The target is a halobacterial output domain-containing protein from Halobacteria.

Target sequence (possibly one domain of the protein): MERELQPSVAVVEAVARAEGTDPMALDPSLYRAIDPDALDRLVESADEELTVEFTFAGYTVRVDGFGDVTLSPSDRTSGSSNQPKRSCNGVR

Starting nanobody, numbered sequentially rather than by an antibody scheme: QVQLQESGGGLVQPGGSLRLSCAASGTFIEKLILGWYRQAPGKERELVASIFSGDHPNYAESVEGRFTISRDNVKNTLYLQMNSLKPEDTAMYYCRDFLYDSWGQGTQVTVSS

Folding the sequences together gives this model.
Amino acid sequence: MERELQPSVAVVEAVARAEGTDPMALDPSLYRAIDPDALDRLVESADEELTVEFTFAGYTVRVDGFGDVTLSPSDRTSGSSNQPKRSCNGVR
Amino acid sequence: QVQLQESGGGLVQPGGSLRLSCAASGTFIEKLILGWYRQAPGKERELVASIFSGDHPNYAESVEGRFTISRDNVKNTLYLQMNSLKPEDTAMYYCRDFLYDSWGQGTQVTVSS
Repeated sequence: MERELQPSVAVVEAVARAEGTDPMALDPSLYRAIDPDALDRLVESADEELTVEFTFAGYTVRVDGFGDVTLSPSDRTSGSSNQPKRSCNGVR
Repeated sequence: QVQLQESGGGLVQPGGSLRLSCAASGTFIEKLILGWYRQAPGKERELVASIFSGDHPNYAESVEGRFTISRDNVKNTLYLQMNSLKPEDTAMYYCRDFLYDSWGQGTQVTVSS
């Protein structure tokens, strides 16, 4: 059995790291946002052009076909995102 | 689809030990993010111990040094070894998987003289 981090676990750990907290302390659980088994199967079987995007724990989560996880805050953290929603001060 | 079942609770004297078990089915426990919670009467449920990728354990301050979380991937079972038990450890103990938010039914631990 290969020791490989499943996409679902990688997502949870990435968000926990961004929050600076224990993964068990996140709320809600991942299943509320996406089926962990379905995510894992999809990414593991994917061709290179797959991208899955969903919201989890206040982040927009992207997982690509290589299993790489990218996070951006939904609209909570300013100054670190190129998202269309900005603070009332639009200076870059 | 993940199912969890706790066992090993009971009545024990202060200073005693118990080992709780949480048998998992529906998937391999090495694929889960697992922890133990407890809820004392009239109190909110609290995280006691957790274990996630790389078998990295974390503990609540109140149990640090007395409790040990572990798992046996062959038996597909999560354990909580509880030593030096105190009356304030009296609670219903629950096993939880974070990914699916699956909970066991709980096993009662009662520490009294």

All structures and changes in binding described here are computed predictions, not measurements.

## Mutant 1: Y100R

Y100R, in the binder's CDR3, scores below the starting design, which remains the current lead. Tyr100 rests against target Pro36 and hydrogen-bonds to the backbone of target Asp37. Arginine keeps the proline contact and trades the hydrogen bond for a salt bridge with Asp37. The charge pair apparently does not make up for losing a flat ring against the proline.

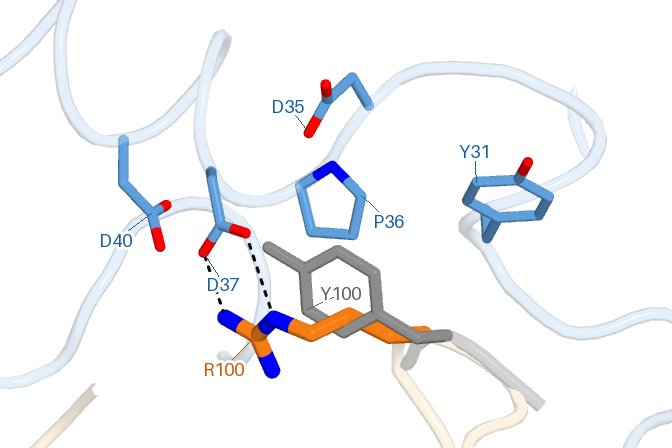
Y100R is shown with the old side chain in gray, the new one in orange, and target residues including Tyr31, Pro36 and Asp37 in blue. Only one of the repeated predictions is pictured each time, with dashes for its possible hydrogen bonds; a bond that most other predictions lack is treated as absent in the text.

## Mutant 2: S53G

The CDR2 substitution S53G is predicted to be helpful and is carried forward. Ser53 hydrogen-bonds to target Glu13 through both its backbone and its side chain, while glycine keeps only the backbone bond. The contacts do not explain the gain, though glycine may let the loop adopt a more comfortable conformation.

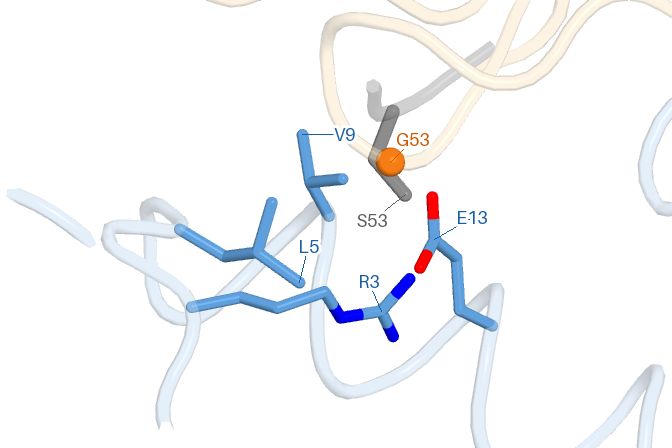
S53G is shown beside target Leu5, Val9 and Glu13.

## Mutant 3: L99Y and Y100H

Together, L99Y and Y100H in CDR3 score far below the current lead. Leu99 normally lies against target Leu30 and Pro36 and shares a backbone hydrogen bond with target Tyr31, while binder Tyr100 contacts target Tyr31, Pro36 and Asp37. The mutant cannot be placed reliably on the target, and neither substitution can be blamed separately.

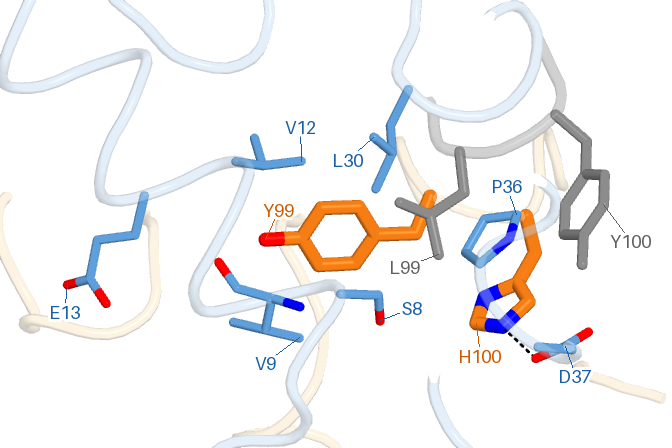
L99Y and Y100H appear with target Ser8, Val12, Leu30, Pro36 and Asp37.

## Mutant 4: S50T

S50T, in CDR2, is predicted to be very harmful. Ser50 hydrogen-bonds to target Asp22, but with threonine no dependable binding arrangement emerges. Since threonine also has a hydroxyl, its extra methyl group may crowd the site or turn that hydroxyl away from the aspartate.

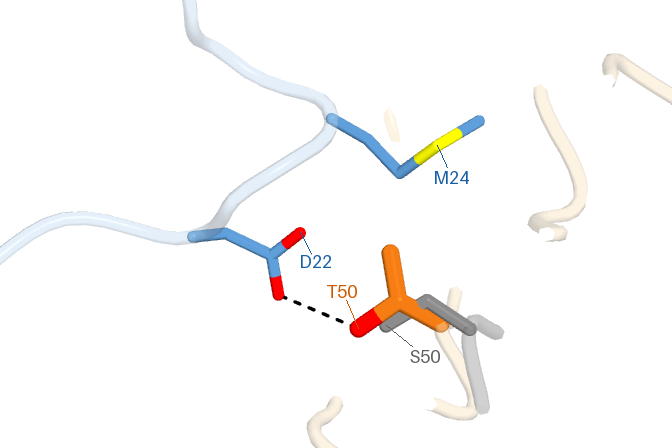
S50T is drawn next to target Asp22 and Met24.

## Mutant 5: Y100E

With Y100E in CDR3, the binder scores far below the current lead. Glutamate gives up the tyrosine's packing against target Tyr31 and Pro36 and its bond to the Asp37 backbone, and only grazes Asp37. Elsewhere, binder Leu99 gains contact with target Ser8, but binder Asn58 and Phe98 lose target Asp22 and Pro28, respectively. Removing the ring and placing a negative charge near an aspartate probably both contribute.

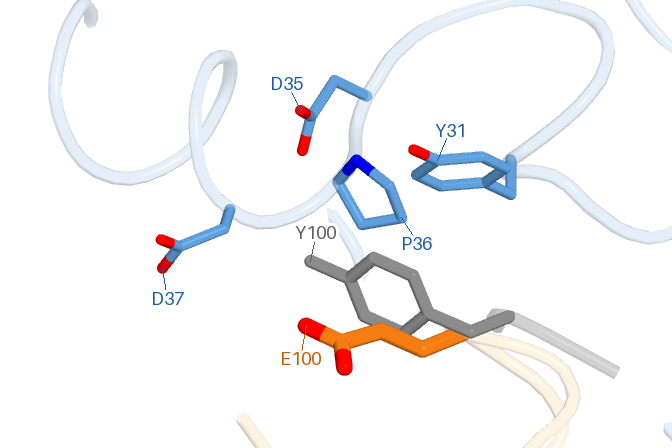
Y100E is shown among target Tyr31, Asp35, Pro36 and Asp37.

## Mutant 6: N58D and F98M

Combining N58D in CDR2 with F98M in CDR3 is predicted to be strongly harmful. In the current lead, Asn58 hydrogen-bonds to target Asp22, and Phe98 fills a largely hydrophobic pocket of target Val12, Met24, Leu26, Pro28, Ser29 and Phe56. The mutant's placement is uncertain. Aspartate could repel Asp22 and methionine could fill the pocket poorly, but these effects cannot be separated.

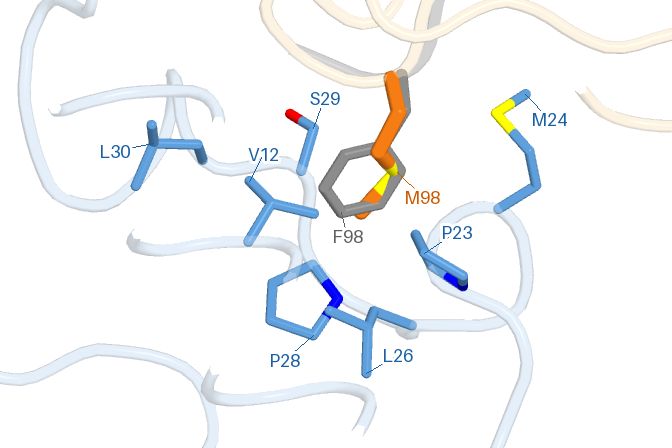
F98M is shown with target Val12, Met24, Leu26, Pro28 and Ser29.

## Mutant 7: S50L and N58A

The CDR2 pair S50L and N58A scores far below the current lead. Both original side chains hydrogen-bond to target Asp22, and neither replacement can do so. No convincing complex is predicted, plausibly because the target's carboxylate would face nonpolar groups in place of its partners.

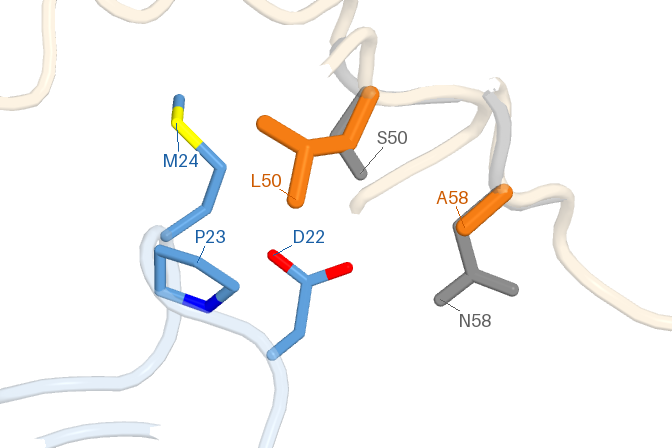
S50L and N58A, laid onto the earlier design's pose, appear beside target Asp22, Pro23 and Met24.

## Mutant 8: G53K

G53K, in CDR2, is predicted to be harmful. Where glycine offers a backbone hydrogen bond to target Glu13, lysine forms a salt bridge with it and lies along both Glu13 and target Leu5. Binder Ser50 also picks up contact with target Met24. These additions do not account for the decline, but glycine outscoring both serine and lysine suggests that loop shape matters more here than side-chain contacts.

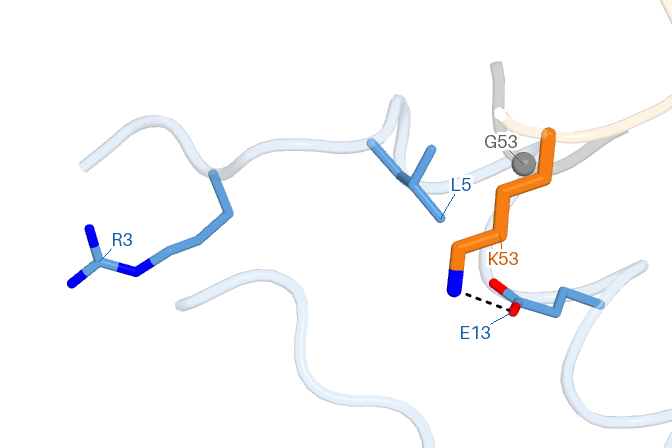
G53K is drawn with target Arg3, Leu5 and Glu13.

## Mutant 9: I33V and F52W

I33V in CDR1 and F52W in CDR2 together score above the current lead, and both are kept alongside S53G. Valine preserves the isoleucine's contacts with target Val9 and Val12. Tryptophan keeps the phenylalanine's contacts with target Glu13 and Pro23 and also reaches Arg17. The broader ring is a plausible source of the gain, although neither substitution is tested alone.

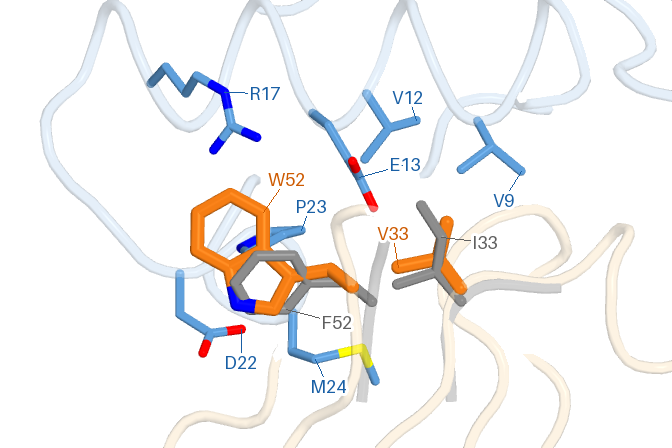
F52W and I33V are shown against target Val9, Val12, Glu13, Arg17 and Pro23.

## Mutant 10: F98L

The CDR3 mutant F98L scores far below the current lead. Leucine still touches target Val12, Met24 and Leu26 and adds Pro23, but it loses Pro28, Ser29 and Phe56, along with the backbone hydrogen bond to Ser29. Binder Trp52 also parts from target Arg17. Hydrophobicity alone seems insufficient in a pocket that suits the length and flatness of a phenyl ring.

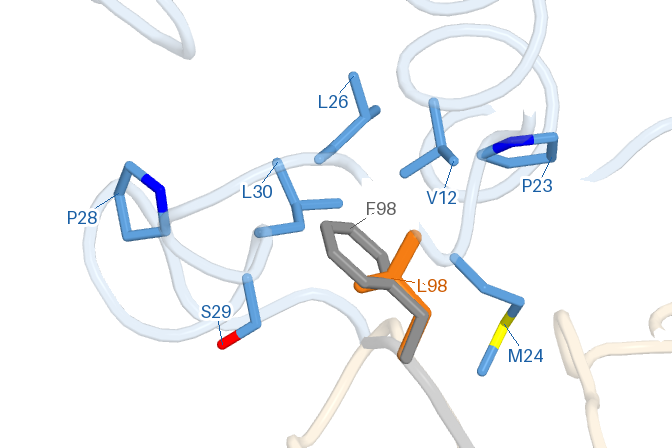
F98L appears among target Val12, Pro23, Met24, Leu26, Pro28 and Ser29.

## Mutant 11: L99W

L99W, also in CDR3, is predicted to be very harmful. Leu99 fits among target Val12, Leu30 and Pro36 while its backbone pairs with that of target Tyr31. The tryptophan mutant has no well-defined position on the target, perhaps because the large ring cannot fit while the backbones stay paired.

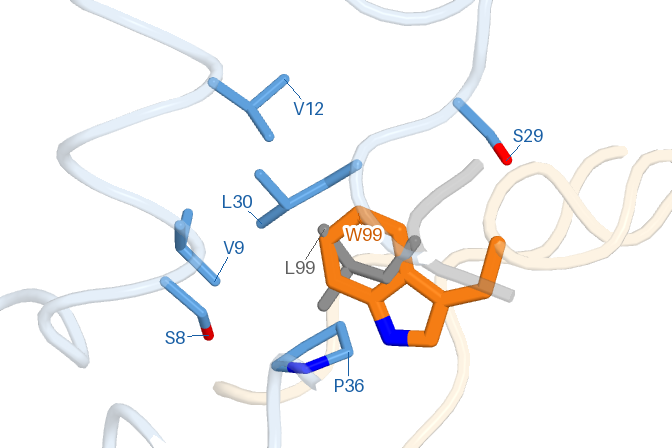
L99W is shown with target Ser8, Val12, Leu30 and Pro36.

## Mutant 12: V33A and D101S

A mutant carrying V33A in CDR1 and D101S in CDR3 scores far below the current lead. Val33 covers target Val9 and Val12, whereas Asp101 only brushes target Ser29 and Tyr31. The new complex is too uncertain to interpret. Alanine may leave the hydrophobic helix face poorly covered, but this pair alone cannot establish that.

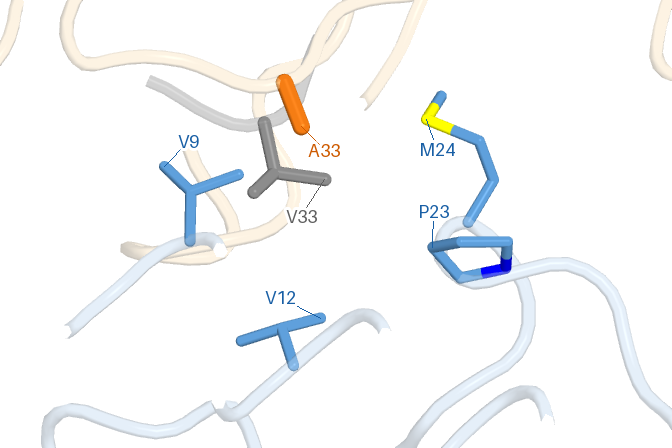
V33A is drawn beside target Val9, Val12, Pro23 and Met24.

## Mutant 13: L32G and D101Y

L32G in CDR1, paired with D101Y in CDR3, is predicted to be strongly harmful. Binder Leu32 has only marginal contact with target Val9, as does binder Asp101 with target Ser29 and Tyr31, yet the mutant cannot be positioned with confidence. Such light contacts do not explain the result, and a change in the binder's own loop structure is one possibility.

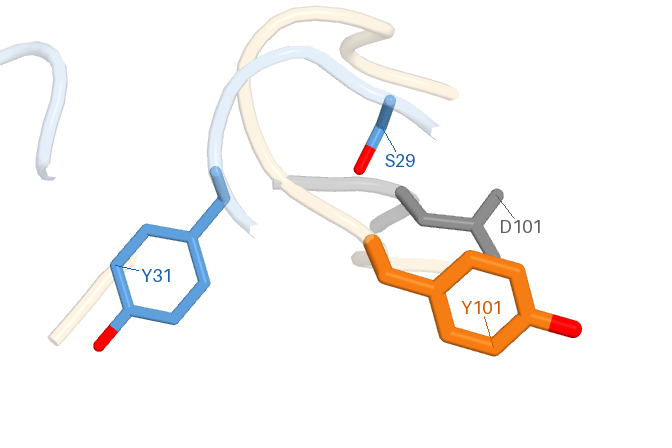
D101Y is shown near target Ser29 and Tyr31.

## Mutant 14: L34F

L34F, in CDR1, scores far below the current lead. Leucine and phenylalanine both hardly reach target Met24, and the differences lie elsewhere. Binder Val33, Leu47 and Trp52 lose contact with target Val9, Asp22 and Arg17, respectively, while binder Tyr100 gains packing against target Asp37. The larger side chain may be shifting neighboring parts of the binding surface.

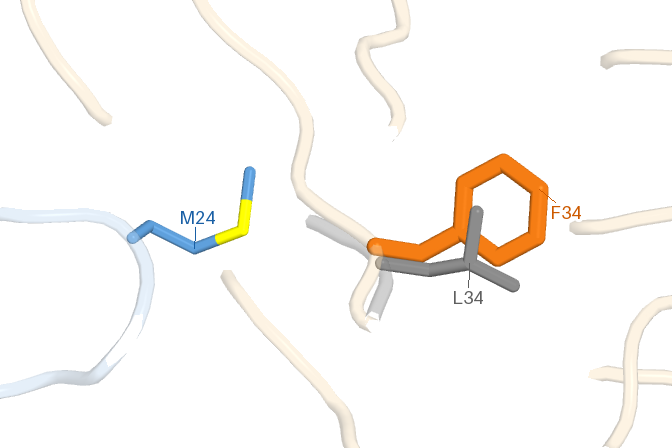
L34F is shown with target Met24.

## Mutant 15: D101S

On its own, D101S in CDR3 is predicted to be harmful. Aspartate skims target Ser29 and Tyr31, and serine skims only Ser29, a difference that explains little. The decline is smaller than in mutant 12, which suggests that V33A adds a cost in that pair.

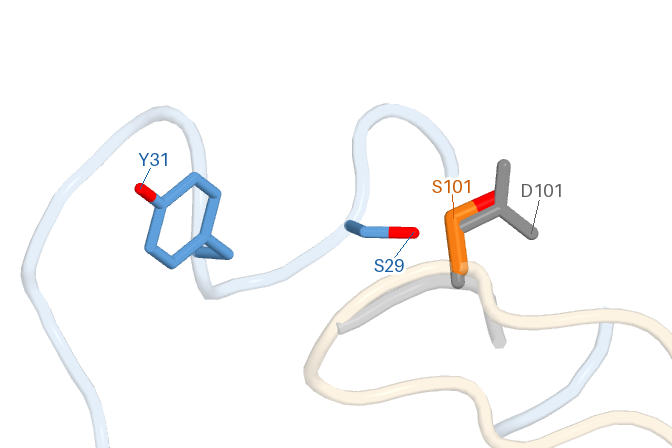
D101S appears beside target Ser29 and Tyr31.

## Mutant 16: L99Q

L99Q, in CDR3, scores above the current lead and is carried forward. Glutamine gives up the leucine's contacts with target Val12 and Leu30, but keeps the Pro36 contact and the backbone pairing with Tyr31, and adds a hydrogen bond to target Ser8. A slender side chain with a polar tip seems to suit this partly polar site.

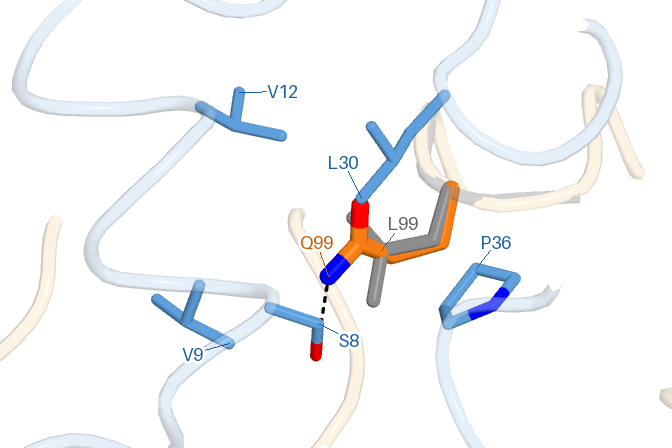
L99Q is drawn with target Ser8, Val12, Leu30 and Pro36.

## Mutant 17: V33T and F98W

The combination of V33T in CDR1 and F98W in CDR3 is predicted to be very harmful. In the current lead, Val33 meets target Val9, Val12 and Pro23, and the pocket around Phe98 now includes target Leu30. No trustworthy arrangement is found for the mutant. Threonine brings a hydroxyl to a nonpolar patch and tryptophan adds bulk to the pocket, so either could be responsible.

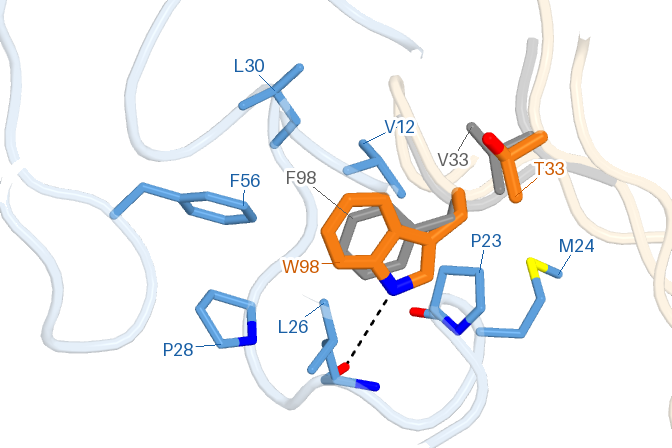
F98W and V33T are shown with target Val12, Pro23, Met24, Leu26 and Phe56.

## Mutant 18: V33I and F98W

V33I with F98W, at the same CDR1 and CDR3 positions, scores far below the current lead. Isoleucine keeps the valine's contacts. Tryptophan retains the pocket contacts, adds target Pro23 and hydrogen-bonds to the backbones of Pro23 and Leu26, but the bond to target Ser29 disappears. Binder Gln99 also loses target Pro36, and binder Tyr100 loses a hydrogen bond to target Asp35. Because earlier leads accommodate Ile33, tryptophan displacing CDR3 is the likelier cause, though it is not isolated.

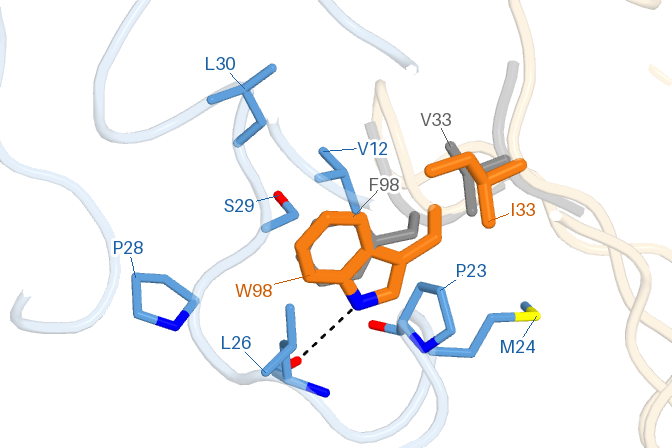
F98W and V33I are shown with target Val12, Pro23, Met24, Leu26 and Ser29.

## The resulting design

The best design overall is mutant 16, which carries I33V, F52W, S53G and L99Q. It scores far above the starting nanobody, and its interface is predicted with confidence.

Final sequence: QVQLQESGGGLVQPGGSLRLSCAASGTFIEKLVLGWYRQAPGKERELVASIWGGDHPNYAESVEGRFTISRDNVKNTLYLQMNSLKPEDTAMYYCRDFQYDSWGQGTQVTVSS

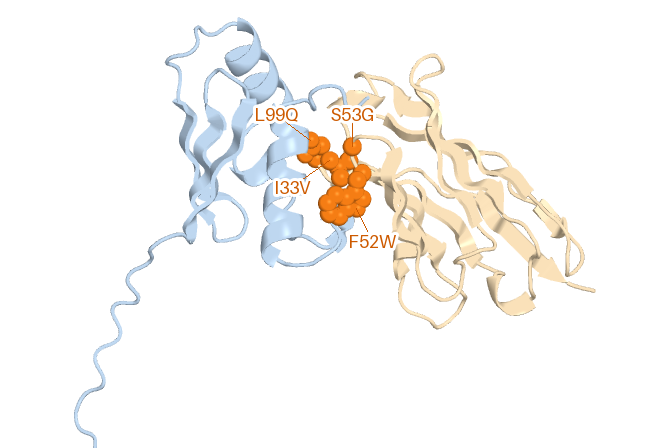
The whole final complex is shown with the target in pale blue, the binder in pale orange, and the side chains that differ from the start as orange spheres.

## What this target wants from a binder

The predictions favor a CDR3 anchored by Phe98 in the pocket around target Val12, Met24, Leu26 and Phe56. Next to it, they favor a slim, polar Gln99 that reaches target Ser8 while pairing with the backbone of target Tyr31, and an aromatic Tyr100 against target Tyr31 and Pro36.

In CDR2, the preferred arrangement has the small hydrogen-bond donors Ser50 and Asn58 facing target Asp22, and Gly53 offering its backbone to target Glu13. Binder Val33 and Trp52 are favored as a pair, with a compact hydrophobic group on target Val9 and Val12 and a broad ring across target Glu13, Arg17 and Pro23. Binder Tyr37, Leu47 and Arg96 surround target Met24, although no mutant tests them.

The predictions argue against resizing binder Phe98, placing large rings at 99 or a charge at 100, and enlarging Ser50. They also favor keeping binder Leu34 and Asp101, despite their faint contact with the target. An added salt bridge or hydrogen bond is no guarantee of better predicted binding, especially when it comes at the expense of existing packing or backbone bonds.